# Designing a minibinder for a cubilin CUB domain

The target is a CUB domain of cubilin from Rattus norvegicus.

Target sequence: CGGIIQLSRGEIHSPNYPNNYRANTECSWIIQVERHHRVLLNITDFDLEAPDSCLRLMDGSSSTNARVASVCGRQQPPNSIIASGNSLFVRFRSGSSSQNRGFRAEFREE

Starting binder sequence: GFTKEDAKELLEIYAHFNKQGVSLKRLANFGFDRSEIVSMLEEMLKEPEEYELSKEEIEFAREFIKVLQ

Modelled complex:
């Protein structure tokens, strides 16, 4: 699961989505769009087990705007994330239980 | 700068893809400014226990710095 995605649009999701993800699983993505565009990511479904399953997002385009967003379990993710540049790093880690369906997100260049 | 947690997370992502066969040269072209990544890695190497770096992560960081410069 995971990968490097160099497309102008697409989607990512937890393994087995919309079925439950497996425990103790880790996936990473690097999303890169065209150099003069930004990555817009919309989280369309989010159902992670609290507290030890998390989705982490790192905005990789500027030192002054380098951000990590960490959304775990019962927290509500923002509906959309706009990167400051053309790259977004994403990591999904599941905890010890596998009772939730995970997440789905769509991205496009902006 | 990066917080300690952000630095460790970013290192883990780069190392993950390198373990899957993505070259360091290719990884150098994604996302963050090269000088920022070098500074982050150099700080981590000065205090490897503070960042909980494994031997493998230390070796990775040293090799990645060579490519980034």
């Amino acid at each position: 699961c995971g990968g490097i995605i160099q497309l102008s649009r697409g989607e990512i999701h937890s393994p087995n989505y919309p079925n439950n993800y497996r425990a103790n699983t880790e996936c990473s993505w690097i999303i890169q769009v065209e150099r003069h565009h930004r990555v817009l990511l919309n989280i369309t479904d989010f159902d992670l087990e609290a507290p030890d399953s998390c989705l982490r997002l790192m905005d990789g385009s500027s030192s002054t705007n380098a951000r990590v967003a960490s959304v775990c379990g019962r927290q509500q993710p923002p509906n959309s994330i706009i990167a400051s540049g053309n790259s977004l790093f994403v990591r999904f880690r599941s905890g010890s239980s596998s009772q939730n369906r995970g997440f789905r997100a769509e991205f496009r260049e902006e | 700068g990066f917080t300690k947690e952000d630095a460790k997370e970013l290192l883990e992502i780069y190392a993950h893809f390198n373990k899957q066969g993505v070259s360091l040269k290719r990884l150098a072209n994604f996302g963050f400014d090269r000088s920022e990544i070098v500074s982050m890695l150099e700080e981590m190497l000065k205090e490897p226990e503070e960042y909980e770096l494994s031997k493998e992560e230390i070796e990775f960081a040293r090799e990645f710095i060579k490519v980034l410069q």

All structures and binding outcomes here are computed predictions, not measurements.

## Design 1

Q: What follows from F32Y, which adds a hydroxyl to an aromatic ring in a binder loop?

A: Predicted affinity rises, and this design becomes the current lead. F32 lies against target D59, G60, A66 and F89, whereas Y32 meets target S61, S84 and G85. Its backbone hydrogen bond moves from target G60 to D59. The more polar ring may suit these serine-rich surroundings.

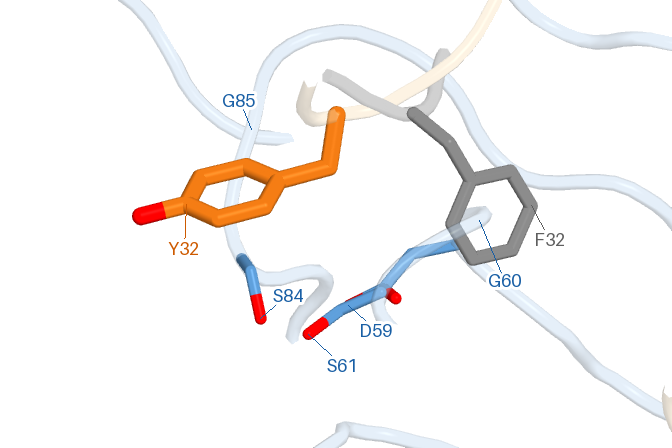
F32Y near target D59, G60, S61, S84 and G85, with the old side chain gray, the new one orange and target residues blue. These views use one predicted model apiece and draw its polar contacts as dashes; the text counts only contacts that most of the models share.

## Design 2

Q: How does F17L, in the binder's first helix, compare with the current lead?

A: It ranks about the same and is not kept. Leucine holds on to target G3, S28 and I30 but gives up I4 and W29 as the pose shifts. A smaller hydrophobic side chain appears sufficient here.

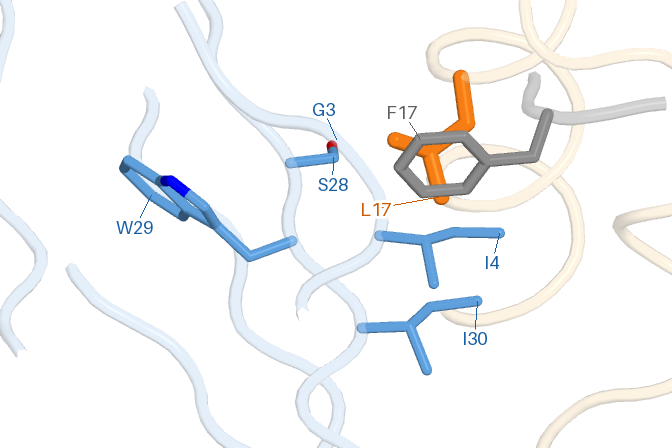
F17L beside target G3, I4, S28, W29 and I30.

## Design 3

Q: What does I13T do, one turn earlier in that helix?

A: The calculation disfavors it. I13 sits against target S28, I30, F89 and R91, while threonine only grazes that patch. Being smaller and more polar, it probably covers these strands less well.

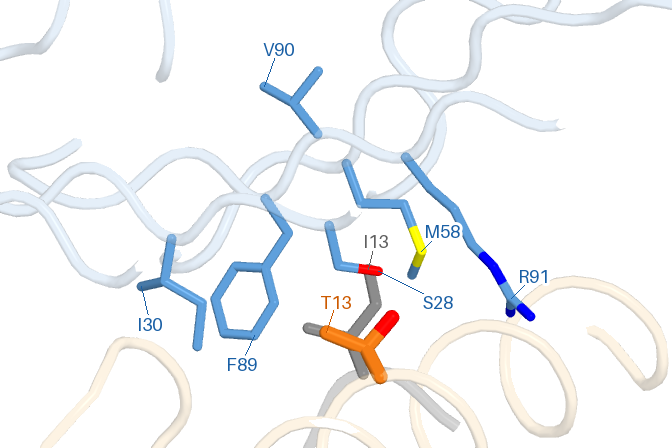
I13T among target S28, I30, F89 and R91.

## Design 4

Q: What if L10A+G31A places alanine in both the first helix and the loop after the second?

A: The design ranks lower. L10 rests on target G60 and F89, but A10 hardly reaches the surface. Binder position 31 loses its backbone hydrogen bond to target S87, although binder F30 picks one up. Lost packing or a less flexible loop could be responsible.

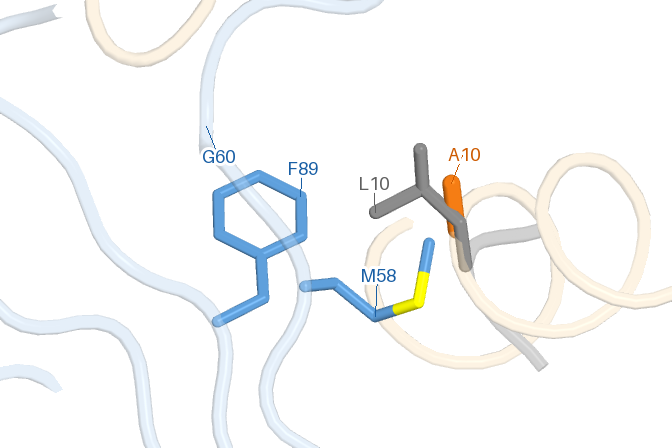
L10A near target M58, G60 and F89.

## Design 5

Q: How does G31N fare, with a polar side chain in that loop?

A: Predicted affinity falls. N31 trades the bond to target S87 for hydrogen bonds to target R35 and N86, while binder E9 loses a salt bridge to target R93. Glycine may allow a loop shape that is worth more than the new bonds.

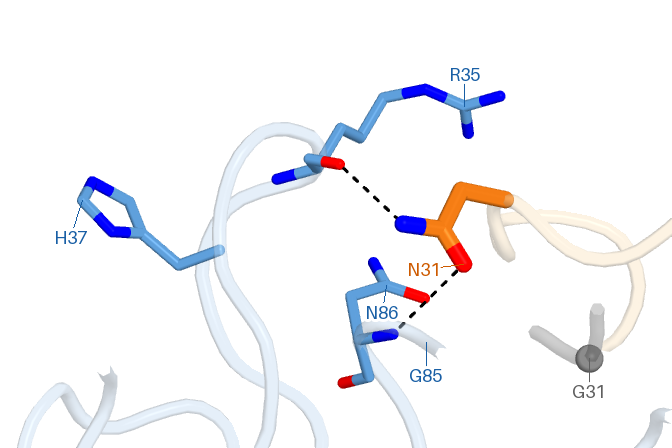
G31N beside target R35, H37, G85 and N86.

## Design 6

Q: What happens when E12L removes a negative charge from the first helix?

A: The mutation is expected to hurt. E12 forms salt bridges with target R91 and R93, whereas leucine merely leans on R91. Nonpolar contact seems a poor substitute for pairing with these arginines.

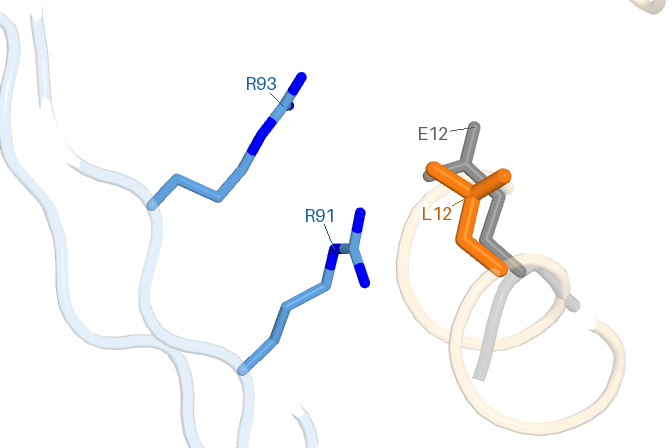
E12L facing target R91 and R93.

## Design 7

Q: And E12R+G31N, which reverses that charge alongside the loop asparagine?

A: It ranks far lower. No reliable binding arrangement emerges, so contacts cannot explain the result. Repulsion from target R91 and R93 plausibly adds to the cost of G31N alone.

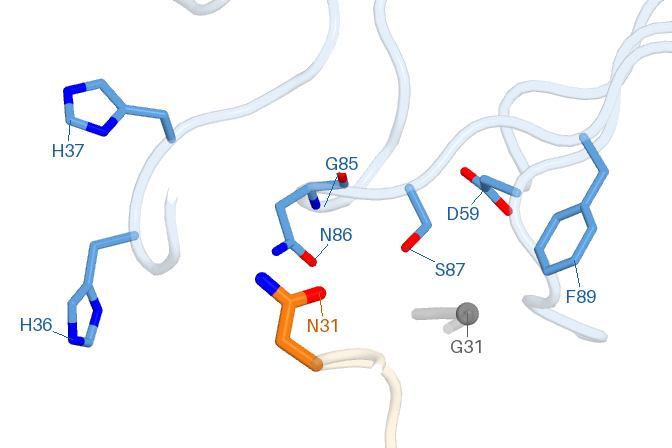
G31N laid onto the current lead's pose, near target G85, N86, S87 and F89.

## Design 8

Q: What comes of D6E+H16N+E52G, which alters the first helix and a later loop?

A: The calculation favors the combination, making it the current lead. The contacts do not show why. E6 gives up the salt bridge of D6 with target R56 and just brushes target M58. N16, like H16, makes only faint contact, and binder position 52 has no stable partner before or after. No single mutation can be credited.

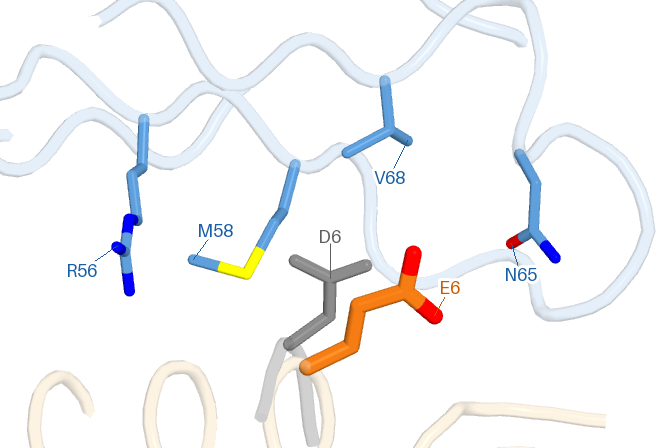
D6E near target R56, M58, N65 and V68.

## Design 9

Q: How does F17L+F30V do, making two aromatic side chains aliphatic?

A: It ranks higher and takes over as the current lead. L17 again contacts target G3, S28 and I30. In the loop, V30 keeps target I4, I30 and Q32 while releasing Q6 and F89. The pose shifts, and binder E6 settles against target M58. F17L alone is neutral in design 2, so the gain may come from F30V or from the mutations acting together in this background.

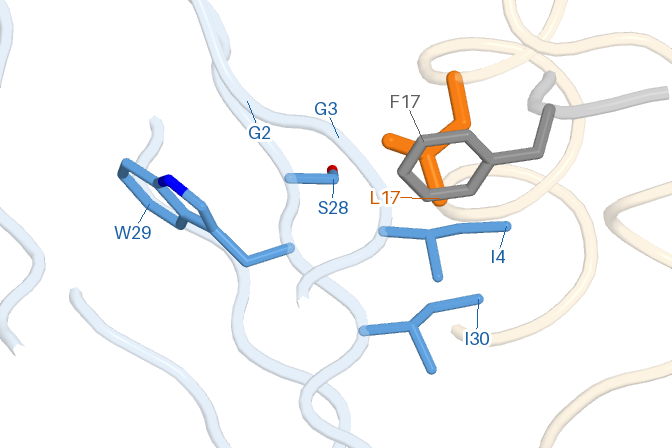
F17L against target G3, I4, S28, W29 and I30.

## Design 10

Q: What does G31N do in this new background?

A: Predicted affinity falls again. The backbone of G31 now hydrogen-bonds to target Q32, and asparagine exchanges that bond for contact with target F89. A cost in two different poses suggests that the loop benefits from glycine's small size or backbone freedom.

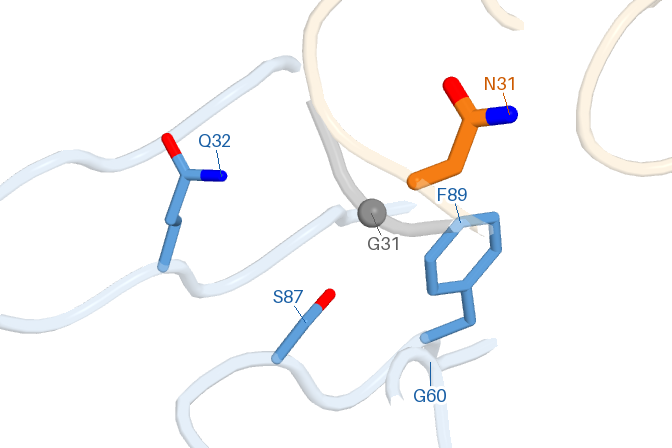
G31N near target Q32, G60, S87 and F89.

## Design 11

Q: What is the effect of L17R, a positive charge in the first helix?

A: It is strongly disfavored, and the binder cannot be placed with confidence. L17 covers target G3, S28 and I30, an uncharged patch that probably offers arginine little compensation for shedding its water.

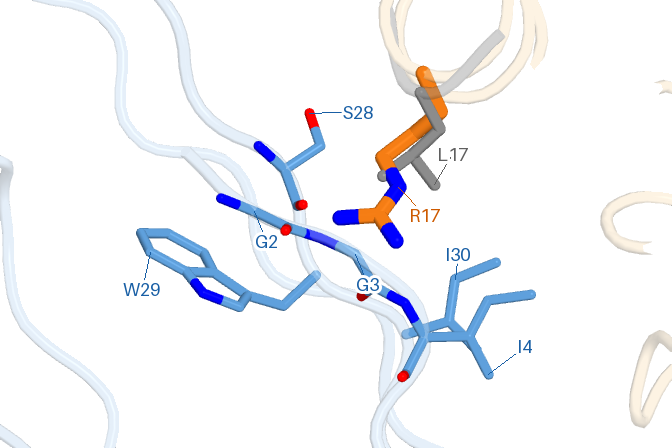
L17R laid onto the current lead's pose, near target G3, S28 and I30.

## Design 12

Q: Where does I13E+Y32W+E36Q rank, with changes in the first helix, the loop and the third helix?

A: Far lower than the current lead. E13 loses contact with target R91 and puts a charge against hydrophobic F89. W32 reaches target M58 and A66 but lacks the hydrogen bonds of Y32 to the target backbone at D59 and G60. Q36 drops the hydrogen bond to target S63. Any of these could contribute.

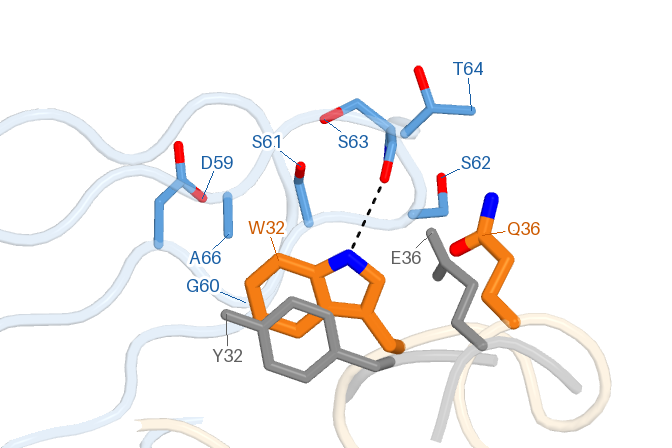
Y32W+E36Q along the target stretch from D59 to A66.

## Design 13

Q: What about L10F+E12K, bringing a ring and a positive charge to the first helix?

A: Predicted affinity falls sharply. F10 keeps leucine's contacts with target M58 and F89 and adds A66. K12 replaces a salt bridge with a like charge beside target R91. Repulsion would fit the earlier results at binder position 12, though the bulk of F10 may also matter.

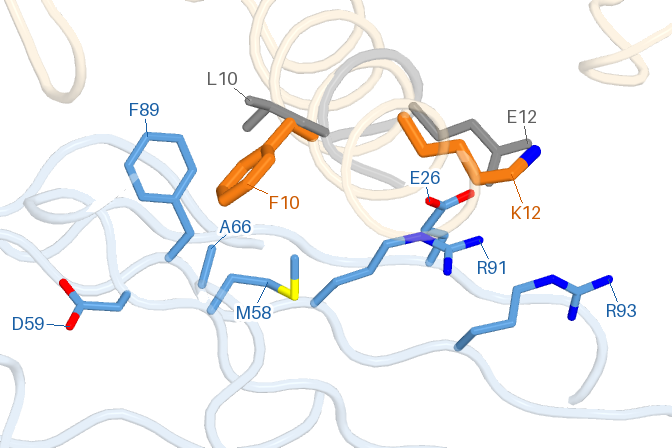
L10F+E12K near target M58, A66, F89 and R91.

## Design 14

Q: How does the calculation treat E6D+R26A+G31Y, which shortens two helix side chains and enlarges a loop residue?

A: It disfavors the set. D6 gains a salt bridge with target R67 but loses the hydrogen bonds of E6 to the target backbone at A66 and R67. A26 largely lets go of target I4. Y31 meets target G60 and F89 instead of bonding to Q32, and may displace its neighbor Y32, which loses packing against target D59 and G60. The individual effects cannot be separated.

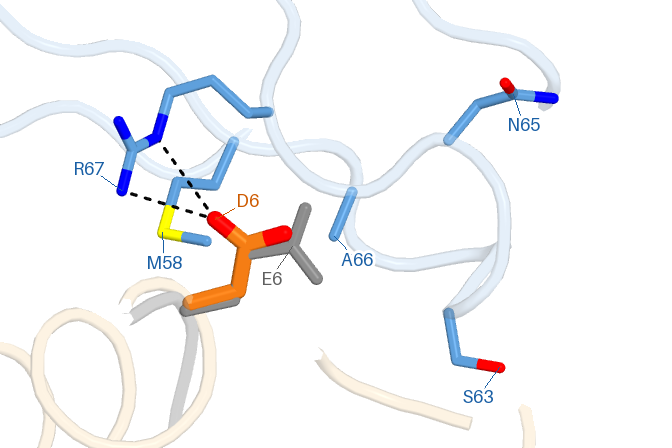
E6D beside target M58, A66 and R67.

## Design 15

Q: What results from I13F, a larger hydrophobic residue in the first helix?

A: It is expected to hurt badly. The ring keeps target F89 and R91 and adds R56, M58 and V90. However, binder E6 loses its hydrogen bonds to the target backbone, and binder E12 no longer rests against target R91. The extra bulk may push the helix out of place.

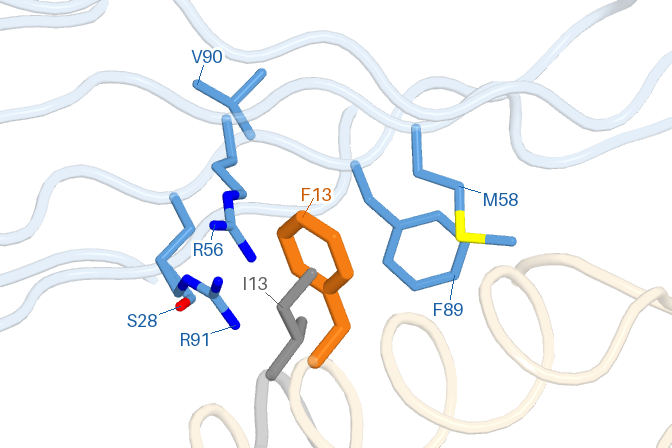
I13F among target R56, M58, F89, V90 and R91.

## Design 16

Q: What happens when I13Y+N16R+L17M reshapes one face of the first helix?

A: The design ranks far lower and adopts a different pose. Y13 leaves target F89 and R91 for V68 and I82. R16 pairs with target D59, abandoning the hydrogen bonds of N16 to target S28, and M17 moves to target I82, A83 and S84. The altered face probably no longer fits its former site.

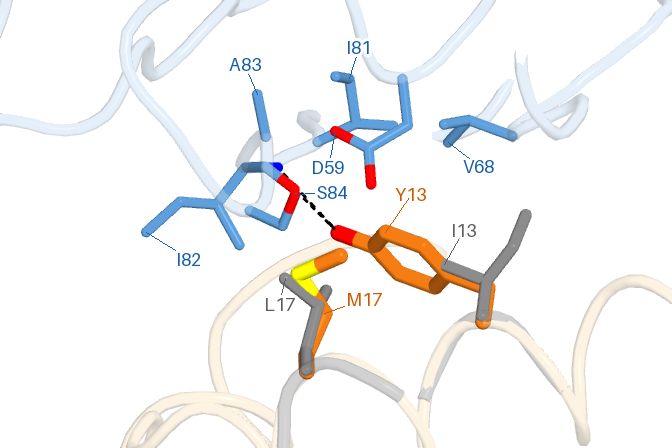
L17M+I13Y near target V68, I82, A83 and S84.

## The resulting binder and its lessons

The best design overall is design 9, which carries D6E+H16N+F17L+F30V+F32Y+E52G. It ranks far higher than the starting binder, and its interface is predicted with confidence.

Final sequence: GFTKEEAKELLEIYANLNKQGVSLKRLANVGYDRSEIVSMLEEMLKEPEEYGLSKEEIEFAREFIKVLQ

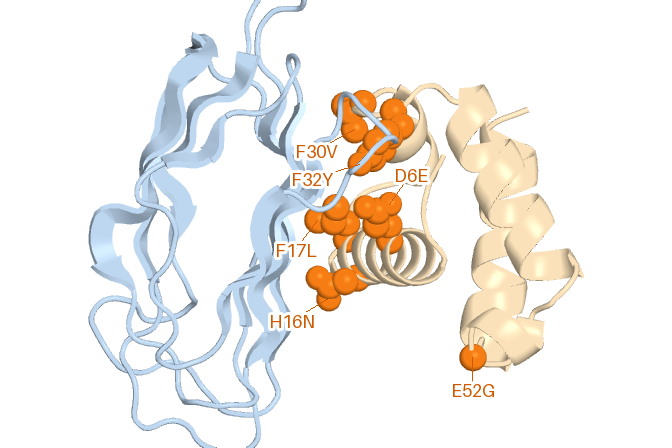
The final complex, with the target pale blue, the binder pale orange and side chains that differ from the start as orange spheres.

The predictions favor medium-sized hydrophobic side chains across the target's strands: binder L10 on target M58 and F89, binder I13 on target F89 and R91, and binder L17 and V30 around target I30. Binder position 13 looks especially selective, since both threonine and phenylalanine rank below isoleucine.

Around this core, the favored design pairs acidic binder E9 and E12 with target R91, and E9 also with target R56. Binder E6, N16 and E36 supply hydrogen bonds, respectively to the target backbone at A66 and R67, to target S28 and to target S63. In the binder loop, the calculation prefers glycine at 31, followed by tyrosine against target D59 and G60.

The predictions argue against removing or reversing the binder's negative charge at 12, placing arginine at 17, adding a side chain at 31, or enlarging 13, even when the larger residue touches more of the target.